# Mutating a minibinder against a TonB C-terminal domain

The target is a TonB C-terminal domain-containing protein from Chitinophagaceae.

Target sequence: MKIYLSFILLFVGLSVTAQQQQEVYKLDSCVQFGANPFDDVVVRVQQTAKWKTKKPSLESHLEKFFDDYTQKRAGGKITISLLVNSDGKPCTYEVRPNSNVRPDMAKLKAWMDMYEWEPAINNGKPVRSFKTLQISFEGKKITITELD

Starting binder sequence: SRIDQLHTRHRRRMAVHKKLKQQPPSGGQLRLIQRLLRQFNRLRRETEQHIRAVEASGDDSLDAQITLGYGRRVVIKTNTAIQALQERQAIVS

In silico complex, binder last:
């Protein structure tokens, strides 16, 4: 009985310590949009922000950045979170990597913030909004999913 | 869904917070500030618990990723609201 209870406590302890903590890189407070930039953002908008530029497209822009990182064993996903201001200016504030692809996060932020977006529309007006992108790696190929 | 319920509660609390922010700070606001702080702290805890449950489930579906995204947005806005309310509490106390 005493040995059985000791093994139970060990397994419970191992289960707790075996849970993976997702890495989070907090990259910016986005205070260029105001002192409390997240306070004025609606969690869900009627029309989400859209990538504005045709050349590059969002897909080609991200493919170019990750070109040096994609290899046969590349896998997993990177989640990129940004604010898009009501004037279309972006601010990448957080990256959650769950991938063996590990870019320089400051360079990724600068790259993501390079081009303006069409702002989100809510009640017929441009508004500051959240945008969330997921980059999936399958060897040398990437897939971009907008999680809005 | 659970995330929709949490989002609805968030919107209700944010509406009250927004109306408070439109007024100059006043000692008469102290009870409302303290009530909102309790409500936002509870909302944050429940939202974080739901995020952890989804993460622990190993569910990698699109619906799970959308749930995580919305939950994380609720947490960010709740933390911002809590900080603003704490600053206002210090002013009116």

All structures and binding effects described here are computational predictions, not experimental measurements.

## H7->W and Q65->L

In the starting binder, H7 on helix 1 lies against target V43 and R44, while Q65 on helix 3 hydrogen-bonds to target Q134 and touches L147. With tryptophan and leucine in their places, predicted binding is far weaker, and the start remains the working design.

The variant cannot be placed reliably on the target. The bulky indole may not fit, or the lost hydrogen bond may matter; the pair does not separate these causes.

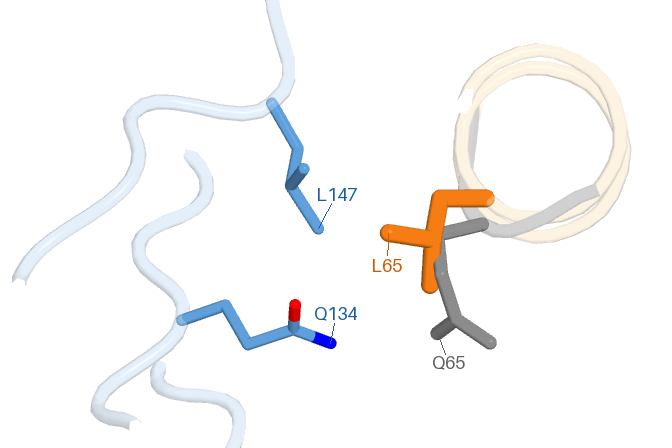
Q65->L near target Q134 and L147, overlaid on the earlier pose, with the old side chain gray, the new one orange and target residues blue. These views use one predicted model apiece and draw its polar contacts as dashes; some don't hold up in repeat predictions, and the text doesn't count them.

## M14->K

M14, on binder helix 1, only grazes target D39. A lysine here leaves predicted binding about the same and is not kept. It brushes target D39 and V41 without forming a salt bridge, which may be why the complementary charge adds little.

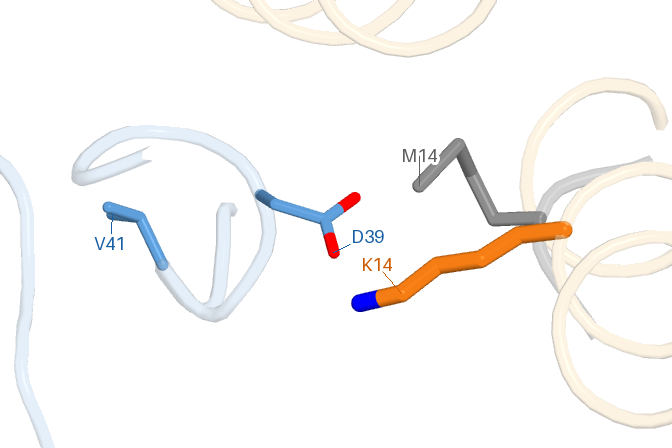
M14->K beside target D39 and V41.

## Y70->W and R73->W

Both tryptophans go into binder helix 3. Y70 rests against target R44. R73 hydrogen-bonds to the target's V43 backbone and T132, lies along V43 and F130, and forms a salt bridge with D148.

The variant is far inferior by the score and is dropped. No dependable binding mode emerges. Tryptophan cannot reproduce arginine's charge pairing, and the larger rings may crowd the interface, but either mutation could be responsible.

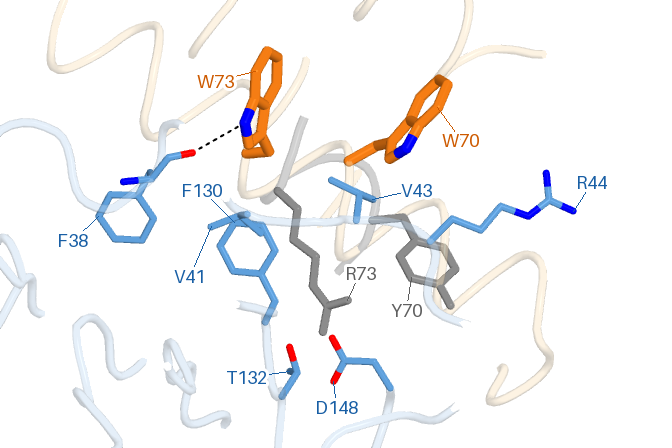
Y70->W and R73->W among target F38, V41, V43, R44, F130, T132 and D148.

## H7->I

Isoleucine replaces the binder histidine that contacts target V43 and R44. This variant is expected to be a much stronger binder and becomes the working design.

I7 keeps the contact with target V43 and gives up R44. Binder V74 now meets V43 too, while binder K77 leaves it. A compact aliphatic side chain probably suits this valine better than a polar imidazole does. The earlier tryptophan hints that size also matters, although it came with another mutation.

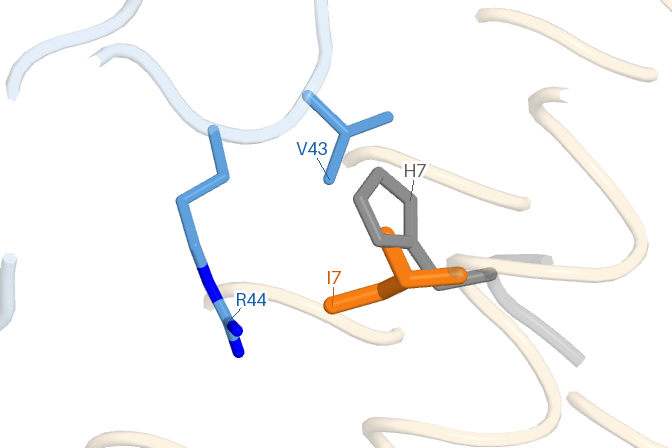
H7->I beside target V43 and R44.

## D4->E and R72->E

Binder D4, on helix 1, forms a salt bridge with target R44. Binder R72, on helix 3, hydrogen-bonds to target Q22 and lies against R96 despite their shared positive charge. When both become glutamate, predicted binding is much weaker, and neither mutation is retained.

The binder adopts a different pose in which neither glutamate holds a lasting target contact. A charge reversal that looks complementary to target R96 thus yields no salt bridge, though its effect cannot be separated from that of lengthening D4.

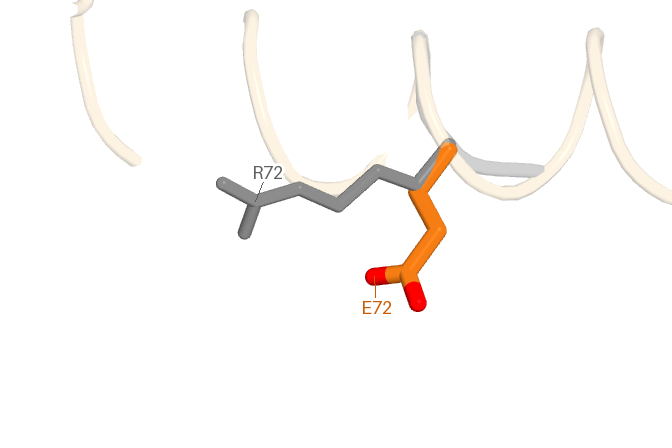
R72->E, with the old binder overlaid on the new pose and no target residue near enough to draw.

## R73->N

Asparagine replaces the binder arginine that reaches target V43, F130, T132 and D148. The result is far inferior by the score, so R73 stays.

The complex has no well-defined arrangement. Asparagine is short and neutral, and probably cannot span the same polar partners, on which this working design appears to depend.

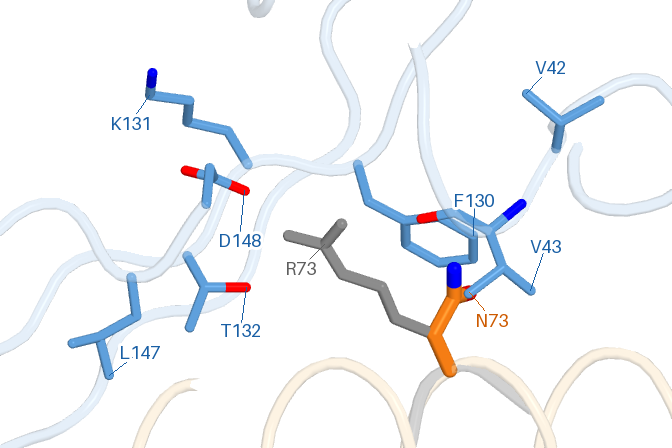
R73->N overlaid on the earlier pose, near target residues including V43, F130, T132 and D148.

## R72->V

This mutation exchanges the binder arginine next to target Q22 and R96 for a small hydrophobic residue. Predicted binding is far weaker, and the working design is unchanged.

V72 makes only glancing contact with target E94 and R96. Elsewhere, binder E55 gains a salt bridge to target R96, and binder D60 a backbone hydrogen bond with target K77. Arginine's reach and packing seem to be worth more than these gains and any relief of charge repulsion.

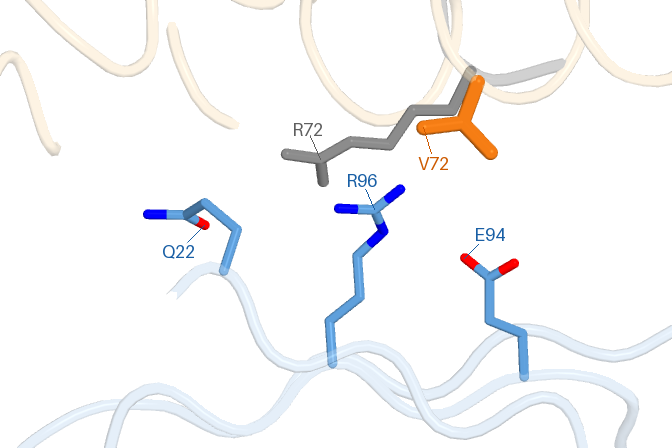
R72->V with target Q22, E94 and R96.

## Y70->I

In the working design, Y70 lies across target V43, R44 and D148. The isoleucine variant is expected to be a much weaker binder and is set aside.

I70 hardly reaches target V43 and R44. Binder I7 also loses its contact with V43, while binder K77 regains one. The broad ring probably covers a surface that a shorter, branched side chain cannot, and it may help hold its neighbors in place.

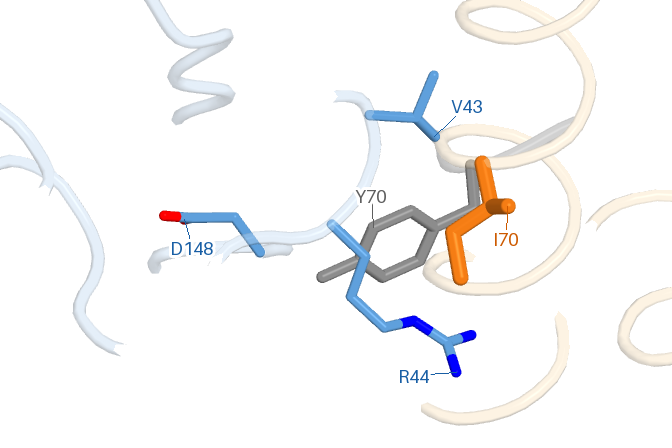
Y70->I with target V43, R44 and D148.

## I76->V

I76, on binder helix 3, sits against the aromatic target residues F38 and Y93. Valine shortens it by a single carbon. The variant is far inferior by the score, and I76 is retained.

V76 still meets target F38 but not Y93, and binder R73 loses its salt bridge to target D148. The extra carbon may therefore both complete the local packing and help seat the helix.

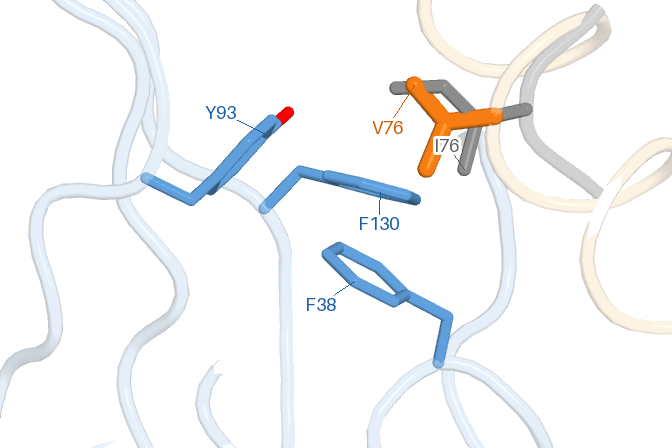
I76->V with target F38, Y93 and F130.

## T80->Y

T80, farther along binder helix 3, lightly touches target F38 and D39 in the working design. With tyrosine here, predicted binding is essentially unchanged, and the mutation is not adopted. Y80 makes fuller contact with target F38, so the contacts alone do not explain the lack of benefit.

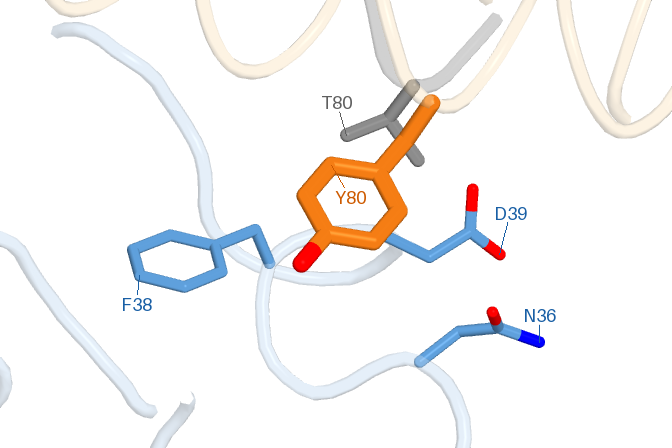
T80->Y near target N36, F38 and D39.

## Y70->K and R73->N

Lysine replaces the binder ring that covers target V43, R44 and D148, and asparagine replaces the arginine that engages target V43, F130, T132 and D148. Predicted binding is much weaker, and the pair is discarded.

No reliable placement is found. R73->N alone already has this effect in the same design, so the variant says little about lysine except that it does not compensate.

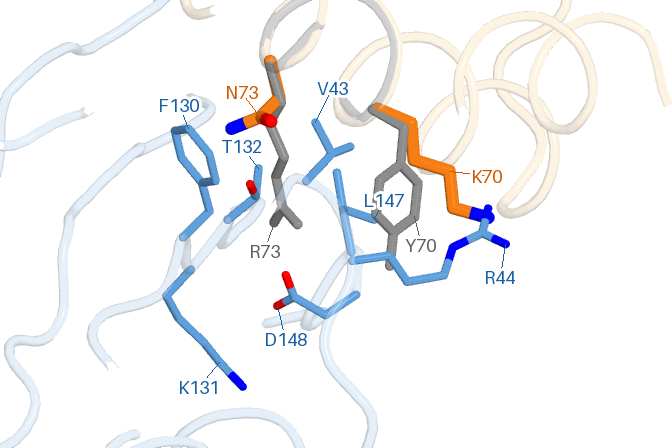
Y70->K and R73->N overlaid on the earlier pose, near target residues including V43, R44, F130, T132 and D148.

## E55->D and R73->E

E55, on binder helix 2, just reaches target Q22 and is shortened to aspartate. Binder R73, the partner of target D148, T132, V43 and F130, has its charge reversed. By the score, this variant is far inferior, and it is not carried forward.

D55 has no persistent target contact. E73 still touches target F130, but loses the hydrogen bonds and puts a negative charge near D148, the likelier cause of the decline. Binder I76 gains contact with target F130, and binder K77 replaces V74 against target V43.

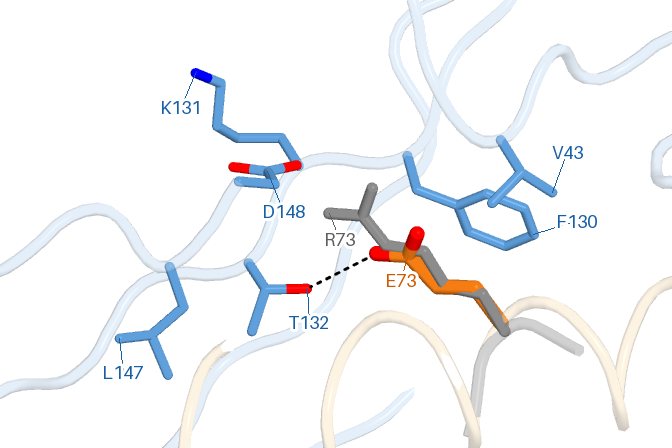
R73->E among target V43, F130, K131, T132, L147 and D148.

## G69->T and K77->V

Both positions lie on binder helix 3. G69 makes no sustained contact with the target. K77 hydrogen-bonds to the backbone of target F38, D39 and V41, and lies against V41 and F130.

With threonine and valine in place, predicted binding is stronger, and both mutations enter the working design.

T69 now contacts target T132 and L147, and V77 rests on target V43 and F130. Binder I76 adds a contact with target F130, and binder T80 with target F38. Closer packing along the helix plausibly outweighs the lost hydrogen bonds, especially since a lysine at an interface must shed some water. Neither mutation is tested alone, so the gain belongs to the pair.

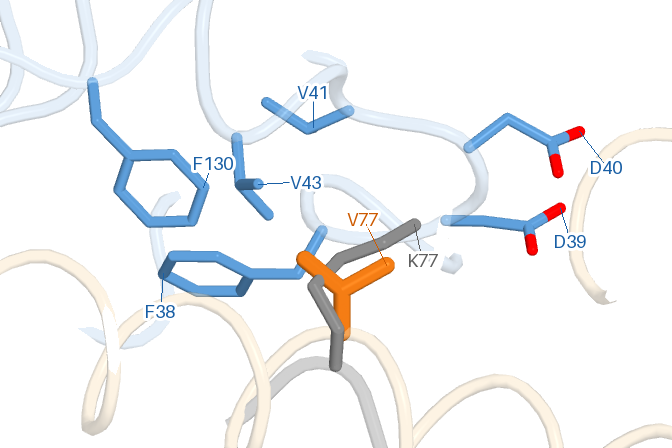
K77->V with target F38, D39, D40, V41, V43 and F130.

## M14->E and K21->H

On binder helix 1, M14 now lies against target D40, and K21 forms salt bridges with target D39 and D40. The variant with glutamate and histidine is about equal by the score and is not kept.

E14 sits near the like charge of target D39, H21 holds no regular contact, and binder V74 leaves target V43. These changes look unfavorable and do not explain the outcome, though water may screen the charges here.

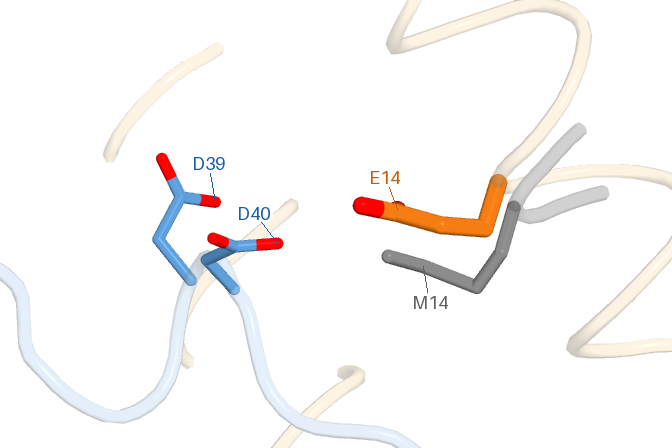
M14->E beside target D39 and D40.

## N41->R and R73->N

N41, on binder helix 2, has no stable target contact, while binder R73 still engages target V43, F130, T132 and D148. After the two exchange residue types, predicted binding is about the same, and the working design stands.

R41 does not engage the target, and N73 keeps only target F130. Binder H10 gains contact with target V43 as binder V74 loses it, and binder H17 hydrogen-bonds to target D39.

R73->N was very costly earlier. The packing that comes with T69 and V77 may now make arginine less necessary, although an indirect effect of R41 cannot be excluded.

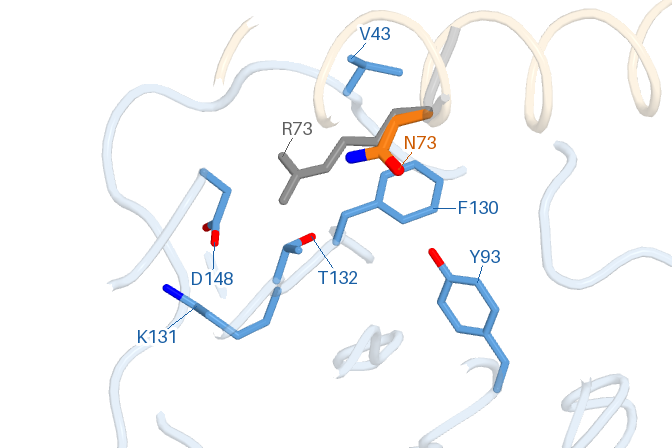
R73->N among target V43, Y93, F130, K131, T132 and D148.

## L62->S

L62, on binder helix 3, skims target T145 and L147. The serine variant is expected to bind about as well and is not adopted. S62 makes no consistent target contact, and binder I66 parts from target L147, suggesting that this end of the interface contributes little.

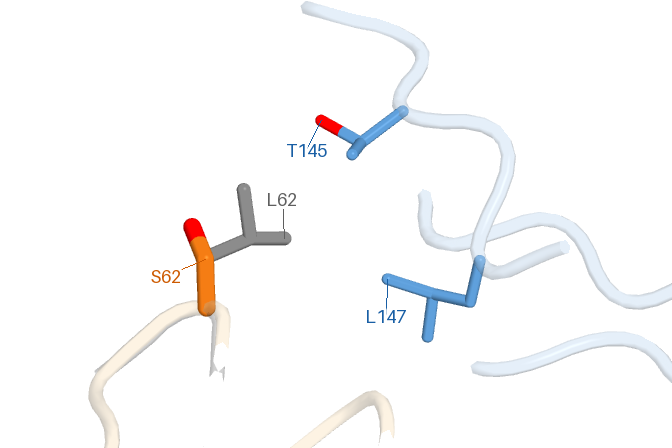
L62->S near target T145 and L147.

## The design with H7->I, G69->T and K77->V

The best design carries these three mutations. It is far superior to the start by the score, and its interface is predicted with confidence.

Final binder sequence: SRIDQLITRHRRRMAVHKKLKQQPPSGGQLRLIQRLLRQFNRLRRETEQHIRAVEASGDDSLDAQITLTYGRRVVIVTNTAIQALQERQAIVS

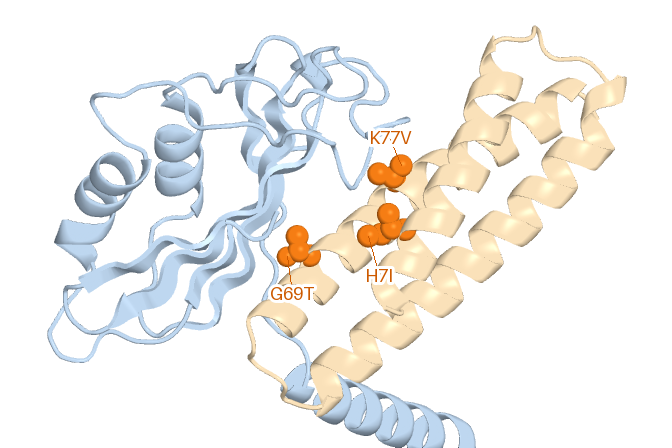
The whole final complex, with the target pale blue, the binder pale orange and the side chains that differ from the start as orange spheres.

## What this target wants from a binder

The predictions favor close hydrophobic packing over target V43, F130, F38 and Y93, supplied mainly by binder helix 3. Binder I7, V74 and V77 gather around target V43, with the ring of binder Y70 alongside, while binder I76 has the length to reach target Y93. Threonine at binder position 69, facing target T132 and L147, is favored together with valine at 77.

Long, basic side chains are preferred at binder positions 72 and 73. R72 is favored even beside target R96. R73 links the target's V43 backbone, T132 and D148, although asparagine is tolerated there in a variant that also carries T69, V77 and R41. The mutations tried at binder positions 14, 21, 62 and 80 make little predicted difference.

The predictions argue against shortening the binder side chains at 70, 72 and 76. They also disfavor variants with acids at 72 or 73, or tryptophans at 7, 70 and 73, although that evidence comes only from paired mutations.